# Side-chain mutations in a nanobody directed at a Mannheimia DUF5374 protein

A glutamate is the lone charge on a largely hydrophobic helical face of the target, a DUF5374 domain-containing protein from Mannheimia. Together with an adjacent strand and nearby loops, this face forms the site for a nanobody binder. All structures here are modeled, and every effect on binding is a prediction drawn from them.

Target: MLGNLGANRHLLLGTIQAVMILENQLALKLAGLDCESSITQNQIRYQIQCPGNRLTIRFPLGKIELNND

Starting nanobody: EVQLVESGGGLVQPGGSLRLSCAASGRIDGIGLIGWYRQAPGKGRELVAGIFTFSGKLGYADSVKGRFTISRDNAKNTLYLQMNSLRPEDTAVYYCAFLRVGFVIIGEDEYAYWGQGTLVTVSS

Folding the sequences together gives this model.
């Protein structure tokens, strides 16, 4: 129980930051700028890939994706 | 399954206005982007305006800032794009889209729902 709560909490916090980073990358795209390749936030390294109309954010405990194909 | 249907496109003179509507036939929920894209002849599809559903923030391409306004009526399940001060370079097929973020570790797939498009022609 407590281990599952700890793991879910860590994944949730990392995922919330990933979503905020994703929104910021879309805002850069709206401004005509290239997306960043990596961002470290709260000691978590996020790797960002945005070829064409795709956006993928990878971090140690997860991955989120947006695909507008 | 969500279906998106755009309306409100047409022929308009430079400086004119149009209001596009996008009616959804299903529930739009989840984290992602609800927005308008456009595709001019011979060009790629580009994001024009969006509502970022996690933060609630609005975003606009620099080329349309101050002229276009995105809004959403959740009760009517409808997204709008008010386009003012239209220019010939705004000529394009406009698509509404719901792009849902996928969360791979918990098995929630990303989805892209696209409308069929509505043509906007700005010509004197």
């Amino acid at each position: 129980m407590l281990g599952n709560l700890g793991a879910n909490r860590h994944l949730l916090l990392g995922t919330i930051q990933a979503v905020m980073i994703l929104e910021n990358q879309l805002a850069l795209k709206l401004a005509g700028l290239d997306c960043e390749s990596s961002i470290t936030q709260n000691q978590i390294r996020y790797q960002i890939q945005c070829p064409g109309n795709r956006l993928t954010i990878r971090f140690p405990l997860g991955k989120i994706e947006l695909n507008n194909d | 399954e969500v279906q998106l249907v755009e309306s409100g496109g047409g022929l308009v003179q430079p400086g004119g206005s149009l209001r596009l509507s996008c009616a959804a036939s299903g529930r739009i929920d989840g984290i992602g982007l609800i927005g308008w894209y456009r595709q001019a002849p011979g060009k790629g599809r580009e994001l024009v305006a969006g509502i970022f559903t996690f933060s609630g923030k609005l975003g606009y391409a620099d080329s349309v800032k101050g002229r276009f306004t995105i809004s959403r009526d959740n009760a009517k399940n409808t997204l709008y794009l008010q386009m003012n001060s239209l220019r010939p370079e705004d000529t394009a097929v406009y698509y509404c889209a719901f792009l849902r973020v996928g969360f791979v570790i918990i098995g929630e797939d990303e989805y892209a729902y696209w409308g069929q498009g509505t043509l906007v022609t700005v010509s004197s």

Numbering is sequential along each chain, not by an antibody scheme. The binder's CDR2 covers the target helix around that glutamate, E23, while CDR3 pairs with the target strand at K63 and E65. Mutations are always in the binder, and each round is compared with the reference, the best design so far.

## Round 1

With F54->R and S55->L, the predicted affinity is far lower than the reference's. In CDR2, F54 rests on target V19 and M20, and both residues hydrogen-bond to target E23. The variant has no reliable pose, plausibly because arginine brings charge to a hydrophobic patch and leucine lacks serine's hydroxyl.

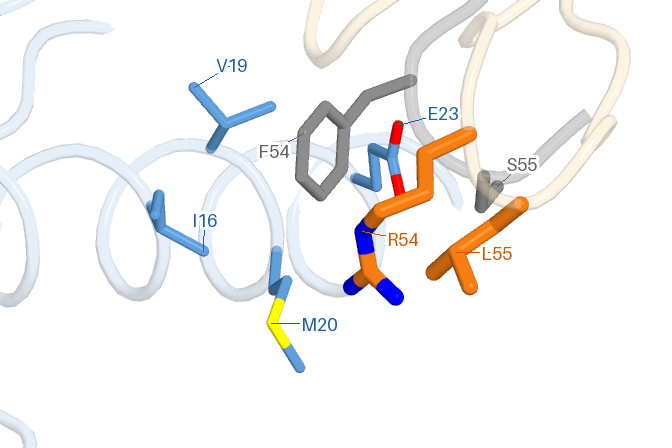
F54->R and S55->L near target I16, V19, M20 and E23, with old side chains gray, new ones orange and target residues blue. These views use one predicted model apiece and draw its polar contacts as dashes; a bond that most other predictions lack is treated as absent in the text.

## Round 2

The S55->Y, G102->A variant is predicted to engage the target far less strongly than the reference. It cannot be placed with confidence. CDR3's G102 pairs backbone to backbone with target E65, where even a methyl group may be unwelcome, though tyrosine could equally disrupt the bonds to target E23.

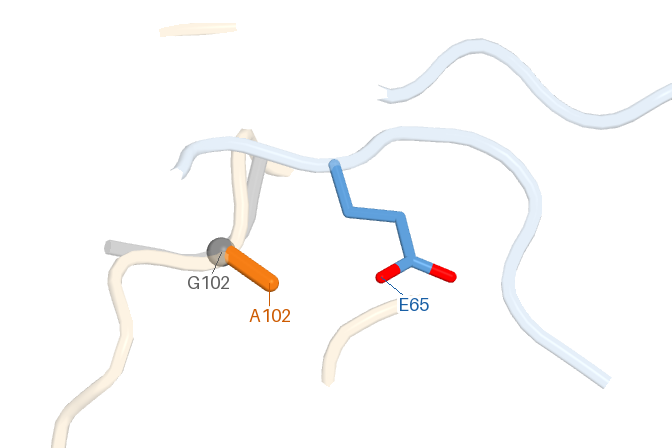
G102->A beside target E65.

## Round 3

For F52->I with A112->V, the predicted outcome is a large loss of affinity. CDR2's F52 lies against target E23 and L26, whereas CDR3's A112 only grazes target N67. No dependable pose emerges, and the missing ring is the likelier cause.

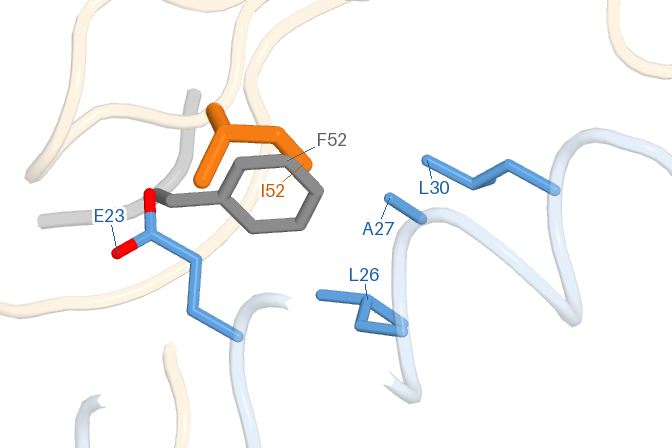
F52->I near target E23, L26, A27 and L30.

## Round 4

Against the reference, the I105->V, E110->S variant is modeled to bind far tighter. In CDR3, E110 sits close to the like-charged target E65; serine keeps that contact and presumably relieves the repulsion. V105 settles against target G62, which isoleucine only brushes, so either mutation may contribute. Although framework Y37 loses its hydrogen bond to target N68, both mutations carry forward.

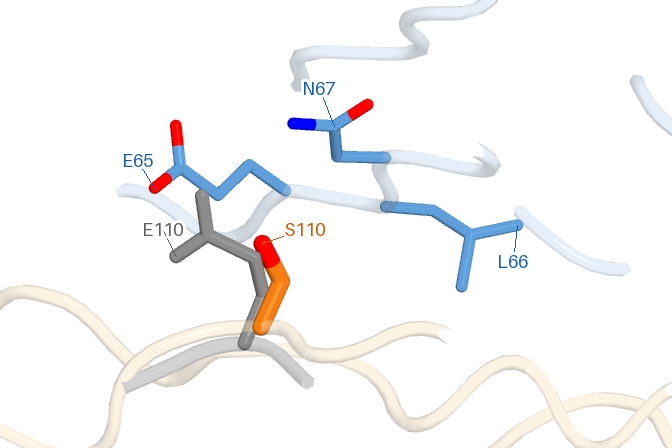
E110->S near target E65, L66 and N67.

## Round 5

Combining F54->Y, S55->E and S110->Y gives a much lower computed affinity. There is no credible pose. Glutamate at 55 would confront target E23 with a like charge, while the tyrosines add a hydroxyl by the hydrophobic helix face and bulk by target E65.

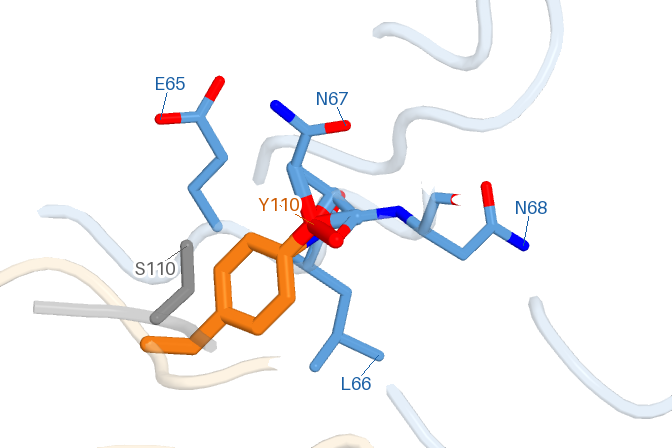
S110->Y near target E65, L66, N67 and N68.

## Round 6

With F54->P and V104->I, the binder is expected to hold the target far less strongly. Its placement is uncertain. Proline removes both the ring covering target I16, V19 and M20 and the backbone NH available to target E23. That probably matters more than enlarging V104, which pairs with target K63.

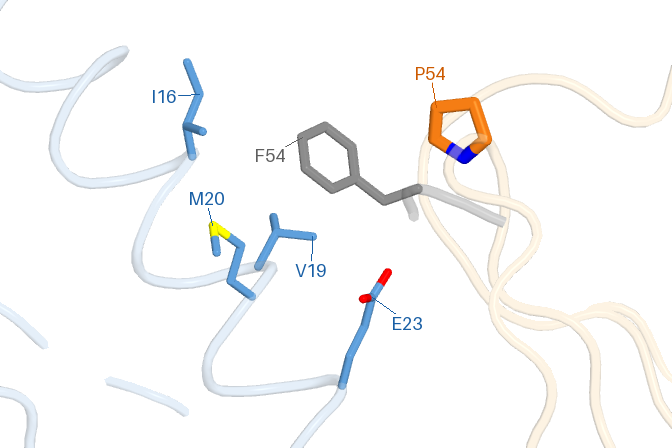
F54->P near target I16, V19, M20 and E23.

## Round 7

F52->W with G59->T yields a predicted loss of affinity. Tryptophan reaches further, to target L22 and L66, and threonine in CDR2 packs against target L30. However, binder F54 and S55 lose their backbone hydrogen bonds to target E23, and binder L33 leaves target L26. The added bulk may displace CDR2.

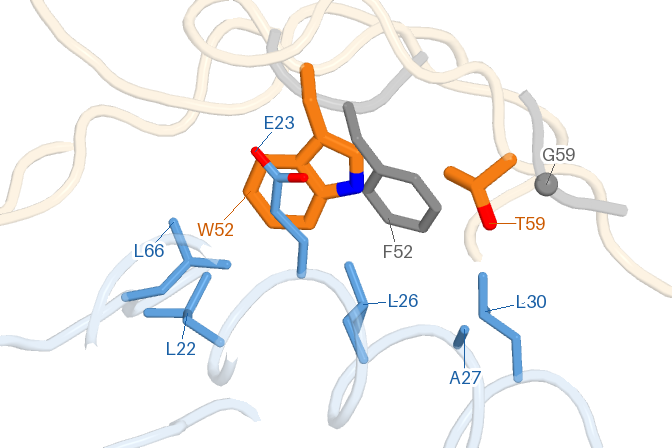
F52->W and G59->T among target L22, E23, L26, A27, L30 and L66.

## Round 8

The L99->I, G102->P variant binds far more weakly than the reference in the model. No convincing pose is found. Isoleucine reshapes a CDR3 side chain that touches target L66 and N68, while proline's ring and missing NH would likely disturb the backbone pairing with target E65.

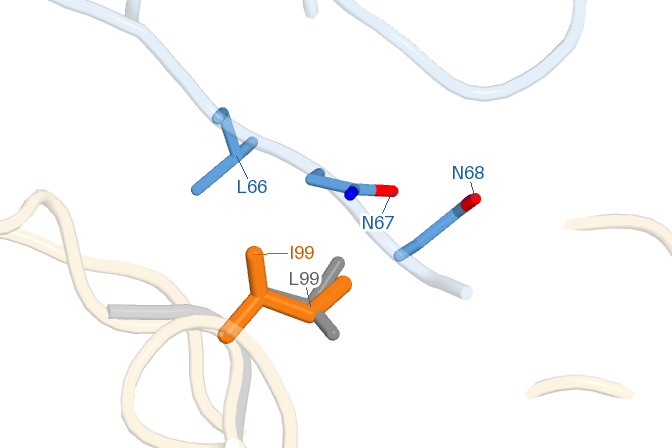
L99->I near target L66, N67 and N68, with the variant laid onto the earlier design's pose.

## Round 9

After S55->H and R100->L, affinity is predicted to be far lower. The complex is not reliably modeled. CDR3's R100 scarcely reaches target E65 and L66, so suspicion falls mainly on histidine, which may be too large to reproduce serine's bonds to target E23.

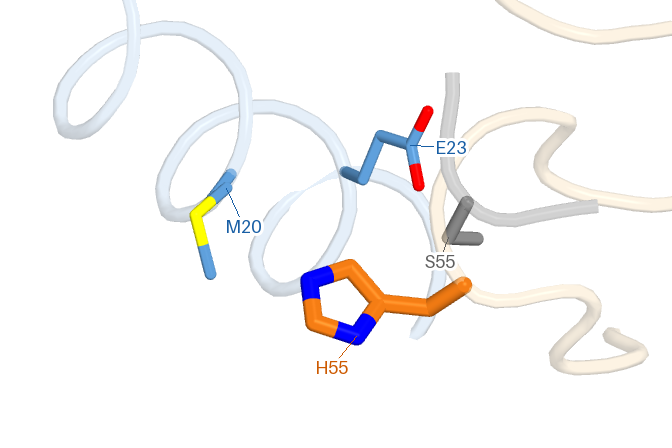
S55->H near target M20 and E23.

## Round 10

The D29->S, V101->I, V104->T variant is predicted to engage the target about as strongly as the reference. Position 29 in CDR1 makes no lasting contact either way, and I101 meets target L22 and I64 as valine does. T104 keeps the pairing with target K63 and adds a hydrogen bond to its backbone, but gives up contact with target E65. The reference is unchanged.

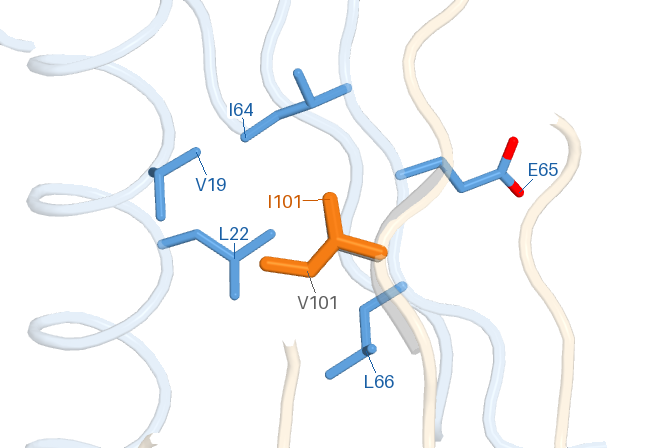
V101->I near target V19, L22, I64, E65 and L66.

## Round 11

For S55->N, G102->Y and F103->Y together, the computed result is a large loss of affinity. No trustworthy pose remains. CDR3's F103 sits among target T15, V19 and I64, a mostly nonpolar setting that may disfavor a hydroxyl, but the larger residues at 55 and 102 could also be responsible.

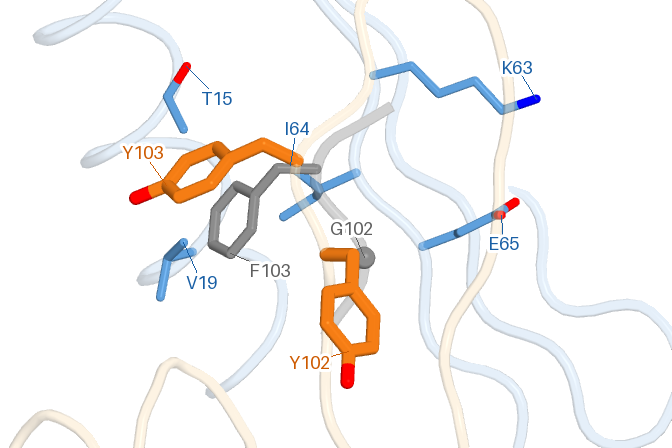
F103->Y and G102->Y near target T15, V19, K63, I64 and E65, with the variant laid onto the earlier design's pose.

## Round 12

Set against the reference, the L99->R, R100->V, V104->D variant is expected to bind tighter. R99 retains contact with target L66 and hydrogen-bonds to the backbones of target N53 and N67, as suits a long donor side chain. V100 stays peripheral, and D104 preserves the pairing with target K63, whose charge it may complement. Binder R45 and S110 gain hydrogen bonds to target N53 and N67, respectively. The mutations, whose separate effects are unresolved, all carry forward.

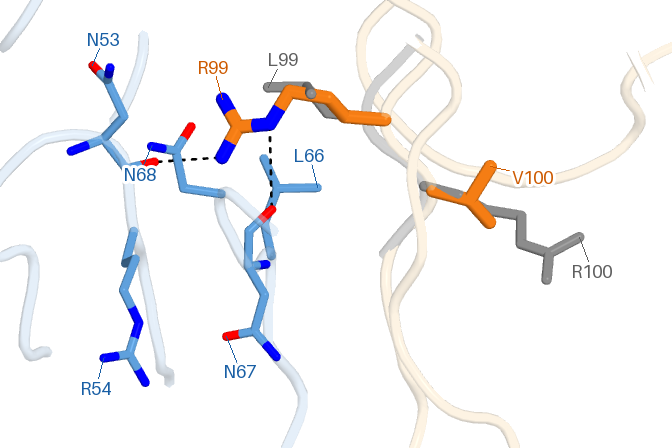
L99->R and R100->V near target N53, R54, L66, N67 and N68.

## Round 13

With F54->V and D104->E, the modeled affinity is much lower. Valine keeps the backbone bond to target E23 and touches target V19, but no longer reaches I16 or M20. Since E104 reproduces aspartate's contacts, reduced hydrophobic coverage is the more probable explanation.

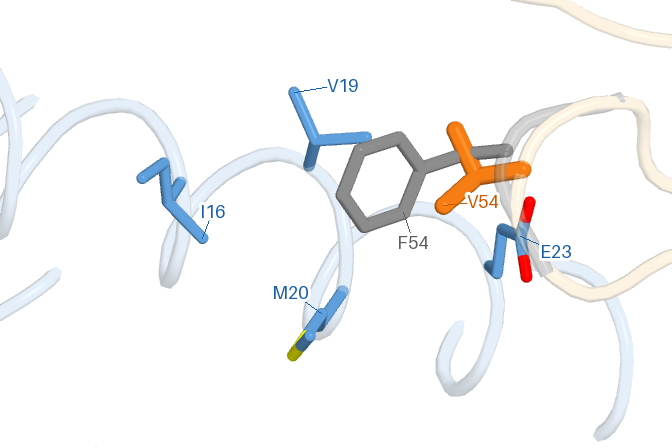
F54->V near target I16, V19, M20 and E23.

## Round 14

The F52->T, S55->T, F103->N variant is predicted to engage the target far less strongly. It lacks a dependable pose. Two rings that cover the target helix become small polar groups, probably sacrificing packing, so the effect of threonine at 55 cannot be separated.

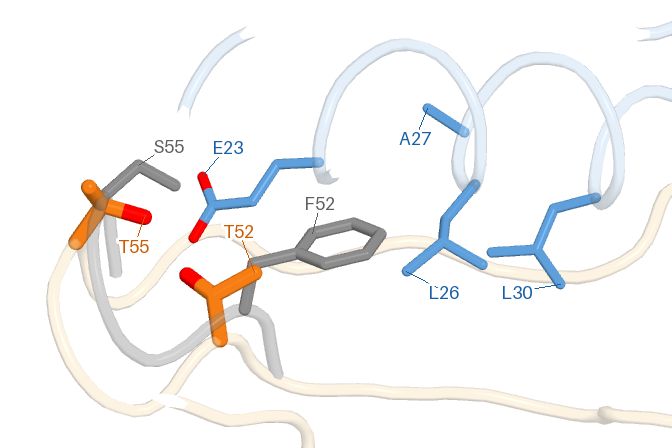
F52->T and S55->T near target E23, L26, A27 and L30, with the variant laid onto the earlier design's pose.

## Round 15

For V101->T with F103->M, the prediction is a large drop in affinity. T101 touches target L66 instead of L22 and I64, and M103 keeps only target T15, losing V19 and I64. Binder S110 also loses packing against target E65 and N67. The pair seems to fill the hydrophobic space between helix and strand poorly.

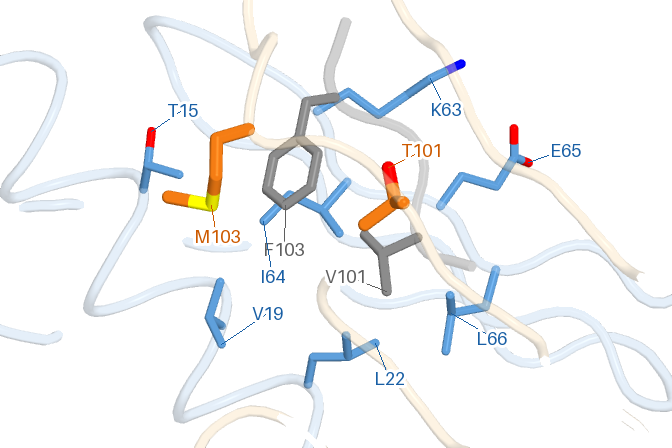
V101->T and F103->M near target T15, V19, L22, K63, I64, E65 and L66.

## Round 16

Compared with the reference, the Y111->R, A112->N variant is computed to bind tighter. Neither CDR3 position has a persistent contact beforehand, and R111 still has none. N112 hydrogen-bonds to target D69 and the backbone of target N67, and binder V101 and S110 gain contact with target L66. The asparagine amide plausibly suits this polar tail, although arginine may help indirectly. Both mutations are retained.

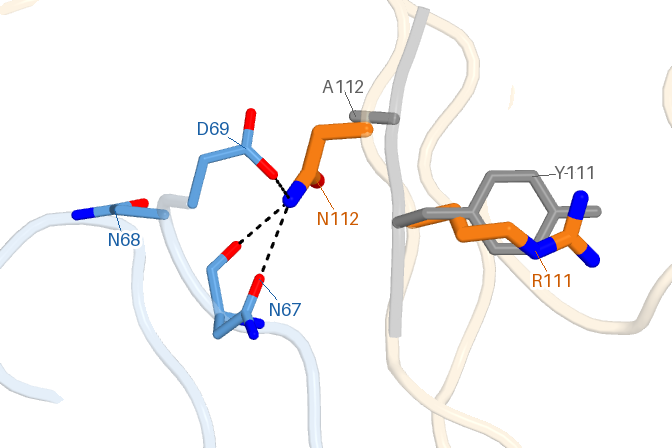
A112->N and Y111->R near target N67, D69 and the intervening N68.

## Final design

The best design overall is that of round 16, predicted to bind far better than the start, with a confidently modeled interface. It carries L99->R, R100->V, V104->D, I105->V, E110->S, Y111->R and A112->N, all in CDR3.

Final nanobody: EVQLVESGGGLVQPGGSLRLSCAASGRIDGIGLIGWYRQAPGKGRELVAGIFTFSGKLGYADSVKGRFTISRDNAKNTLYLQMNSLRPEDTAVYYCAFRVVGFDVIGEDSRNYWGQGTLVTVSS

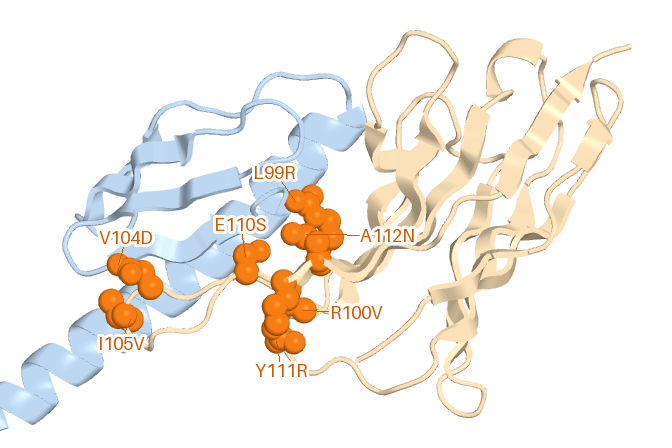
The final complex, with the target pale blue, the binder pale orange and side chains that differ from the start as orange spheres.

## What the predictions favor

On the target helix, the predictions favor phenylalanine at binder positions 52 and 54, with a small hydrogen-bonding serine at 55 facing target E23. Between helix and strand, they favor valine or isoleucine at 101 and phenylalanine at 103. G102 and residue 104 supply backbone pairing, and 104 accepts valine, threonine or aspartate. Toward the target's C-terminal tail, the preferred combination is polar: arginine at 99, serine at 110 and asparagine at 112.

The models argue against acidic residues at 55 or 110, beside target E23 and E65, and against enlarging 55 or 102. Every variant replacing F52, F54 or F103 also fares worse. Because mutations always come in groups, these preferences remain inferences.